Reading a minibinder interface against LAMTOR5

The target is late endosomal/lysosomal adaptor and MAPK and MTOR activator 5 (LAMTOR5) from Digenea, possibly a single domain of it: MFLIPSQPSYTETVIYMEKMLEDHLSSLQSQPGVTAVQCIDLDGLCLASKGPTNELSCGLLSSVYKHAQNVEDVDDFPVVVIEQDSSSVLLCRSDEVLTAIHKSKA

The starting binder, 65 residues long: MEIIIRIYIRKDGELEVYTLKFRRGSGEAEIEVSFERMSPEEQEEVDRAAKKIVDSVLEKLLKEQ

The site spans a helical face of the target, from S57 to V71, the strand from V79 to E83, and nearby loops bearing acidic residues such as E72 and D76. The starting binder has no reliably modelled position on it. Each variant is compared with the template, the best design up to that point. All structures and binding effects here are computed estimates, and only experiments could confirm them.

1. What happens with I5L in the binder's first strand and V46F in its helix? Prediction: the ranking is about the same. Both mutations exchange one hydrophobic side chain for another, and the binder finds no settled position before or after, so there are no contacts to interpret.

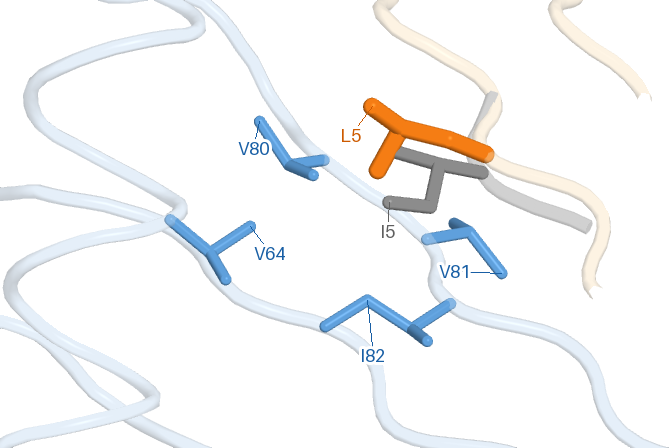
I5L near target V64, V80, V81 and I82, with the old side chain gray, the new one orange and target residues blue. Here and below, any dashes link polar atoms that lie close in one sampled model; a bond that most other predictions lack is treated as absent in the text.

2. How does the helix respond to S56V and L61V? Prediction: the variant ranks better and becomes the template. The binder now takes a defined position, with V56 resting against target S63, while its V61 makes no lasting contact. Replacing a hydroxyl with a nonpolar group may help the helix settle on the target, though neither mutation is tested alone.

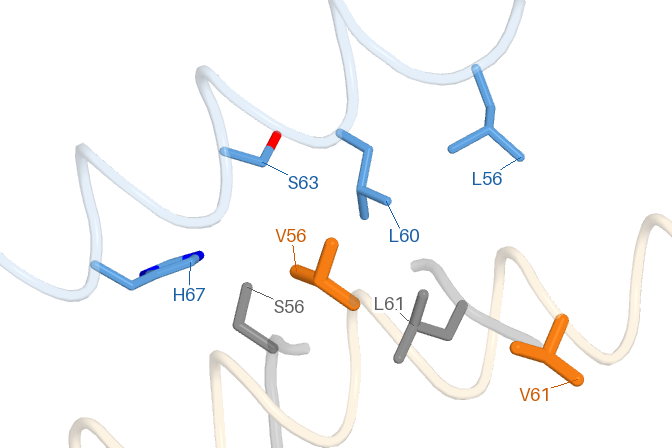
S56V and L61V with target L56, L60, S63 and H67.

3. What about V56A and K60F, a helical turn apart? Prediction: computed binding goes up, and both are kept. The binder's K60 touched only target L60, whereas F60 nestles among target S57, L60, L61, I82 and V89. An aromatic ring plausibly suits this mostly hydrophobic pocket better than a charged chain. Binder A56 meets target V64 in place of S63. Binder V57 also reaches target V64 and I82, and binder V61 reaches target Q84, while binder I5 leaves I82.

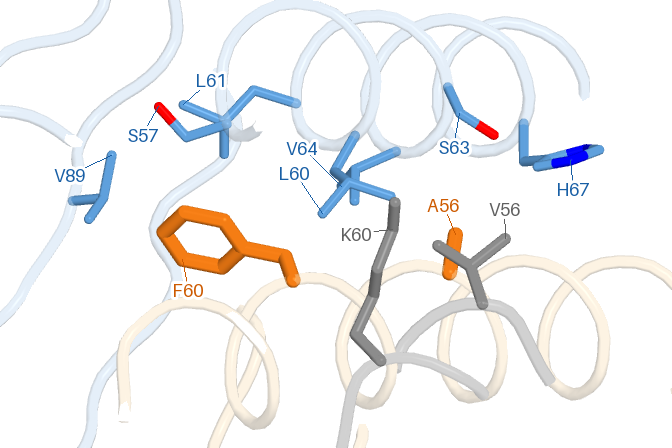
K60F and V56A with target S57, L60, L61, V64 and V89, the old binder laid onto the new pose.

4. What do V61Q and K63T do near the helix's end? Prediction: predicted binding is weaker. Binder Q61 adds a hydrogen bond to target Q84, and T63 keeps the lysine's contacts with target N54 and L60. However, binder F60 loses touch with target I82. The new polar bond may not make up for looser packing in the pocket.

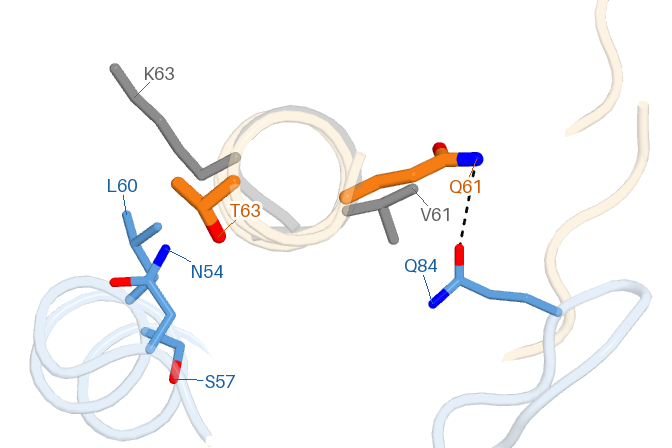
K63T and V61Q with target N54, S57, L60 and Q84.

5. How do I5P in the first strand and F60R in the helix fare? Prediction: a large predicted loss. The binder no longer holds a defined position. Its I5 only grazed target V80 and V81, but proline lacks the backbone NH used in strand pairing, and arginine brings a charge to the hydrophobic pocket that F60 filled. Either could be responsible.

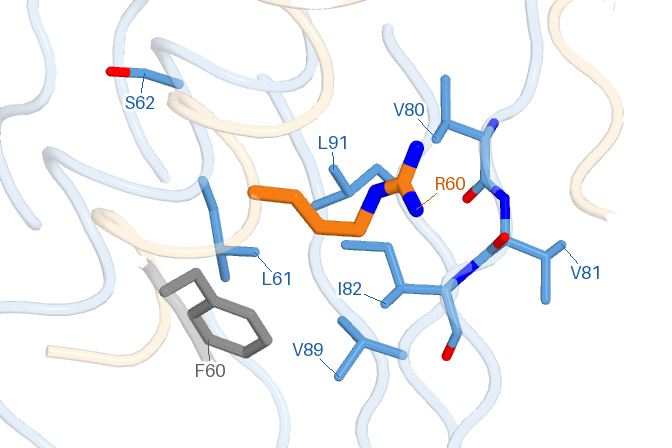
F60R near target L61, V80, I82 and V89, the variant laid onto the earlier design's pose.

6. What follows from K63A and E64N at the helix tip? Prediction: the predicted effect is positive, making this the new template. Binder A63 gives up the lysine's contact with target L60 but keeps the backbone hydrogen bond to target N54. Binder N64 lies against N54, which the glutamate only brushed. That closer fit may help, even though binder E2 now approaches the similarly charged target D85.

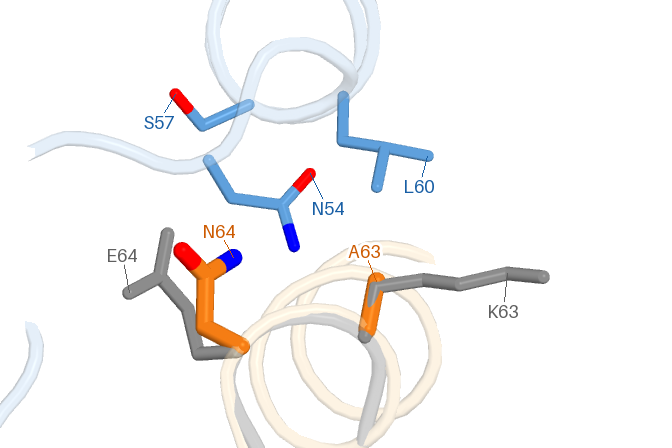
K63A and E64N with target N54, S57 and L60, the old binder laid onto the new pose.

7. Does reversing a helix charge with D47K matter? Prediction: computed binding is essentially unchanged, and the template stays. Neither side chain engages the target, which probably explains the indifference. Elsewhere, binder R10 gains a backbone hydrogen bond with target D75, binder K11 leaves target V74, and binder E2 moves away from target D85.

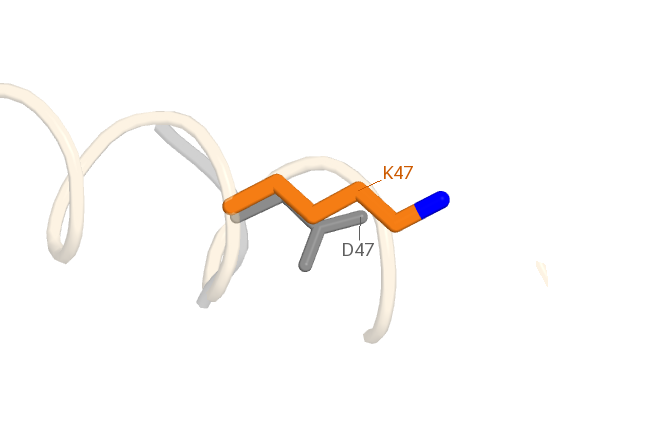
D47K, with no target residue close enough to draw.

8. What is the effect of L15V in the second strand with I53N in the helix? Prediction: this variant ranks far worse. Binder position 15 stays off the target in both forms. Binder I53 lay against target H67 and A68, and the polar asparagine holds neither. The binder shifts, its K52 leaving target H67 and its V57 leaving target V64. Lost hydrophobic packing at 53 is the likelier cause.

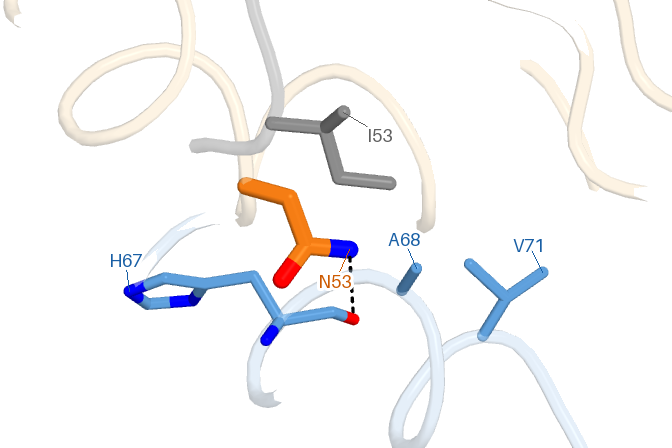
I53N with target H67, A68 and V71.

9. How do the strands take I9L and Y18P? Prediction: there is no clear gain or loss, so neither is kept. Binder L9 retains target V74 but loses E72, and P18 gives up the tyrosine's packing on target V71 and E72 and its hydrogen bond to E72. Binder R10 and D12 form backbone hydrogen bonds with target D75, which may compensate.

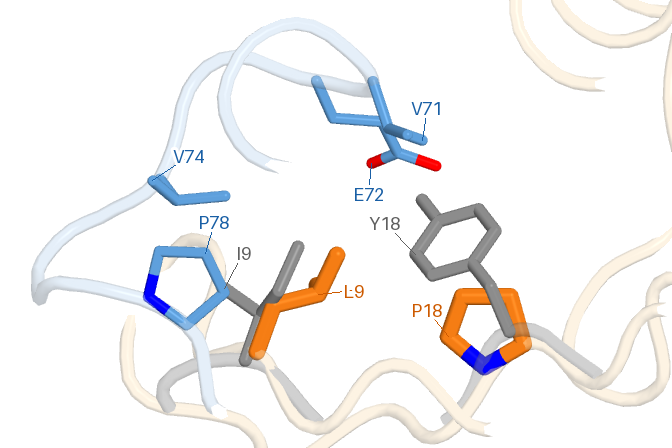
I9L and Y18P with target V71, E72, V74 and P78.

10. What comes of replacing two glutamates, through E16L and E59G? Prediction: computed binding goes down. In the second strand, binder L16 removes a like-charge encounter with target E72 but makes no contact of its own. In the helix, G59 scarcely reaches target L60, against which E59 rested. That lost packing, or glycine's tendency to loosen helices, may outweigh any electrostatic relief.

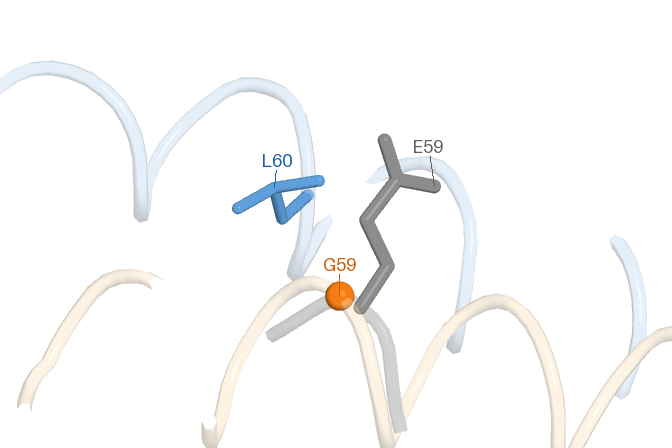
E59G beside target L60.

11. What about E2S and I5Y, both in the first strand? Prediction: predicted binding is much weaker. The binder loses its defined position altogether. Serine removes the charge that sat near target D85, which would seem harmless, so suspicion falls on tyrosine. It may be too bulky where binder I5 skimmed target V80 and V81, although the paired mutations leave this uncertain.

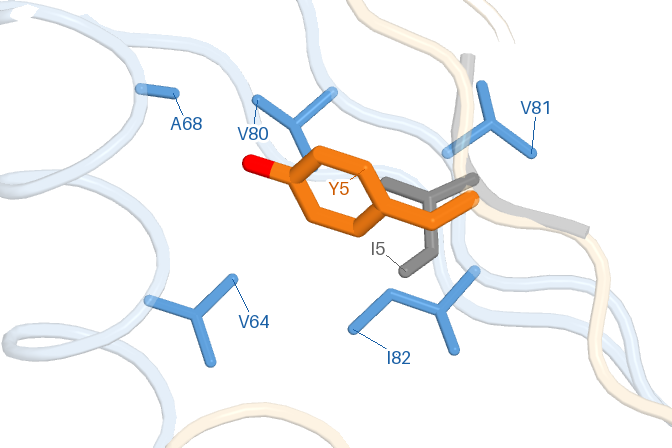
I5Y near target V64, A68, V80, V81 and I82.

12. Where do R6N in the first strand and A56V in the helix leave the design? Prediction: it ranks about level with the template, which stays. Binder N6 loses the arginine's salt bridge to target E83 but preserves the backbone pairing with target V81. Binder V56 touches target L60 as well as V64. Either both mutations matter little or their effects cancel.

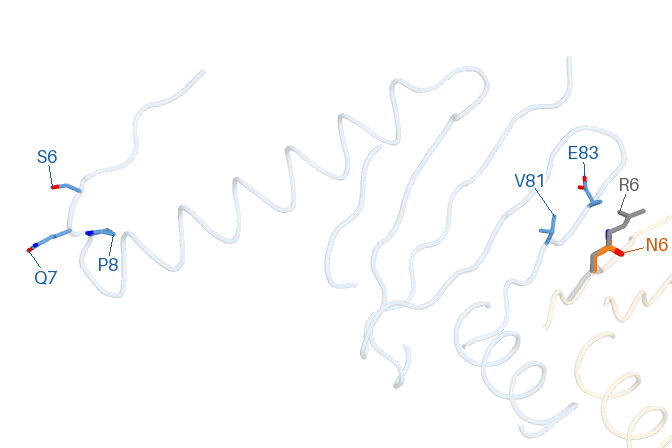
R6N with target S6, Q7, P8, V81 and E83.

13. How does the helix handle I53M and E59Q? Prediction: the predicted effect is strongly negative. Binder M53 keeps target H67 and A68 and even adds V64, while Q59 has only a faint contact with target L60. Binder D12 also nears the like charge of target D75. These changes hardly explain so large a drop. The flexible methionine may fit less well than branched isoleucine, or the loss of E59 may matter.

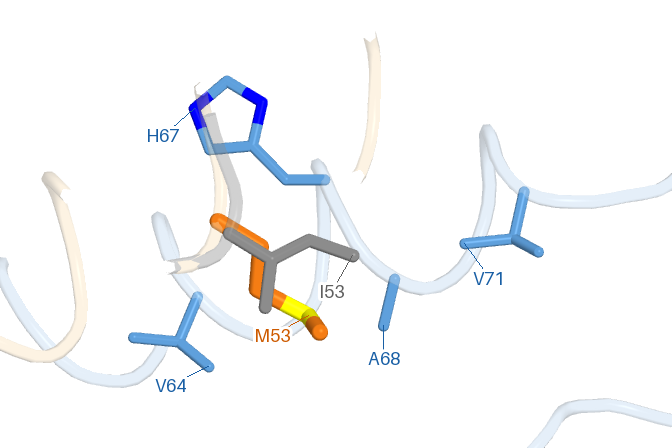
I53M with target V64, H67, A68 and V71.

14. What do the charge-preserving strand mutations R6K and E16D change? Prediction: computed binding holds roughly steady, and neither is adopted. Binder K6 keeps the backbone pairing with target V81 without bridging to E83, again suggesting that this salt bridge is dispensable. Binder D16 touches target E72 but still sets acid against acid, and binder K11 loses its salt bridge to E72.

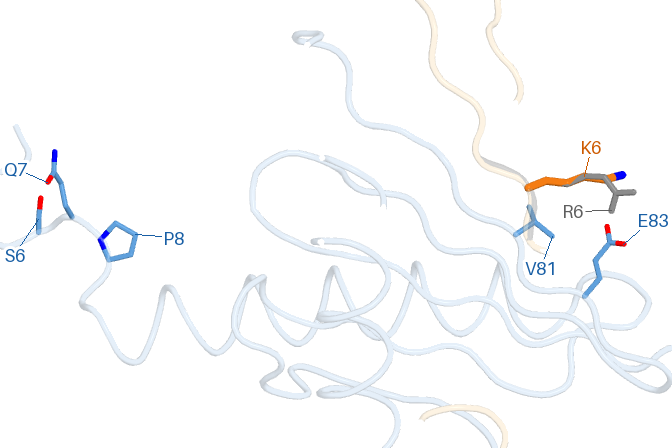
R6K with target S6, Q7, P8, V81 and E83.

15. What happens when E16R in the second strand joins A49V in the helix? Prediction: predicted binding is stronger, and both enter the template. Binder R16 turns the repulsion with target E72 into a salt bridge. Binder V49 sits against target N70 and V71, where alanine only just reached V71. Complementary charge and fuller packing are both plausible contributors.

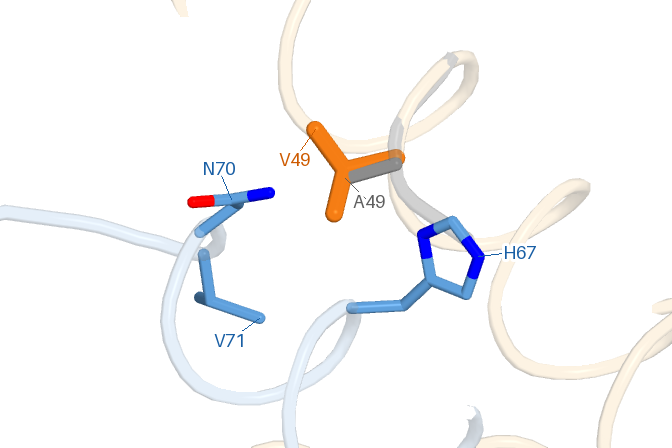
A49V with target H67, N70 and V71.

16. What is the result of R10Y and Y18I in the strands? Prediction: the ranking hardly moves, so the template stands. Binder Y10 keeps the backbone hydrogen bond with target D75 but loses the salt bridge to D76. Binder I18 holds target V71 while letting go of E72. Neither lost interaction appears essential.

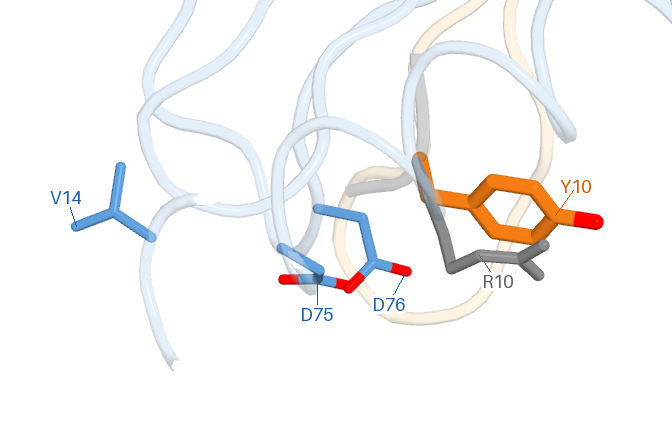
R10Y with target V14, D75 and D76.

17. How do A56L and N64S play out along the helix? Prediction: the predicted effect is about neutral, and they are set aside. Binder L56 spreads across target S63, V64 and H67, but binder V49 trades target N70 and V71 for H67, so the packing may simply be redistributed. Binder S64 grazes target N54, much as N64 does in this template.

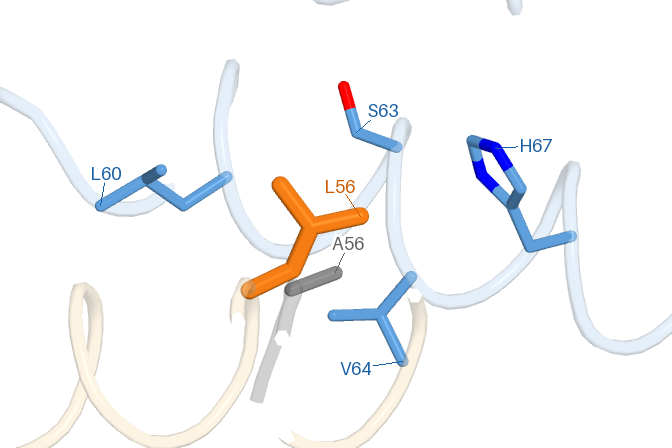
A56L with target L60, S63, V64 and H67.

18. What does K11N do at the end of the first strand? Prediction: a predicted gain, and the mutation is kept. The lysine's salt bridge to target E72 gives way to a hydrogen bond, and N11 also rests on target V74. Binder I9 now reaches target D76, and binder R10 bonds to D76 through the backbone instead of by a salt bridge, while binder Y8 leaves target V81. The shorter, neutral side chain seems to fit this loop more snugly.

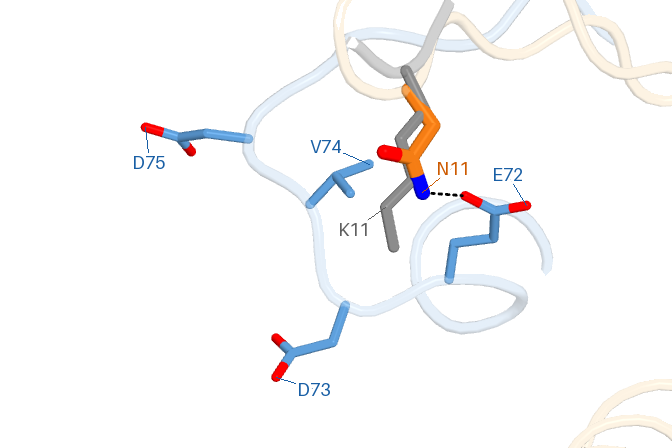
K11N with target E72, D73, V74 and D75.

The best design is variant 18, which carries K11N, E16R, A49V, S56A, K60F, L61V, K63A and E64N. It ranks far better than the start and has a confidently predicted interface: MEIIIRIYIRNDGELRVYTLKFRRGSGEAEIEVSFERMSPEEQEEVDRVAKKIVDAVLEFVLANQ

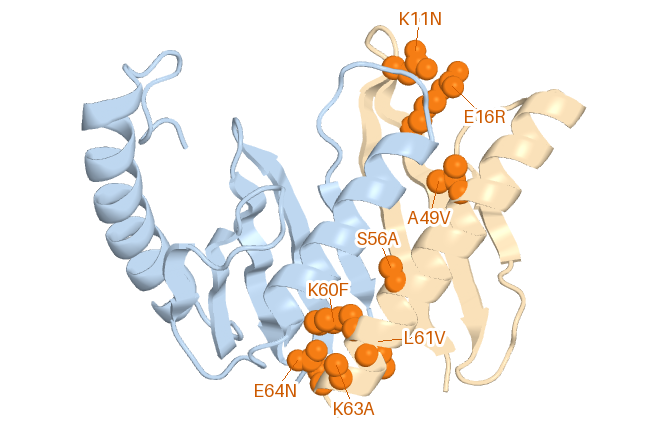
The whole final complex, with the target pale blue, the binder pale orange and side chains that differ from the start as orange spheres.

For this target, the predictions favor a paired strand beside a hydrophobic helix face. Binder I4, R6 and Y8 pair through their backbones with target E83, V81 and V79, while the nonpolar I7 and I9 cover target A68 and V80 and the loop around V74. On the binder's helix, the preferred set is aromatic F60 in the pocket around target L61 and V89, branched I53 against target H67 and A68, and valines at 49, 57 and 61. Position 56 accepts alanine, valine or leucine.

Near target E72, the predictions favor arginine at binder position 16 and asparagine at 11, and the helix tip does well with A63 and N64 beside target N54. The salt bridges from binder R6 and R10 look optional.

The predictions argue against proline or tyrosine at binder position 5, arginine at 60, replacing I53 or E59, and combining Q61 with T63. Each of these warnings comes from paired mutations, so the blame on any one residue remains an inference.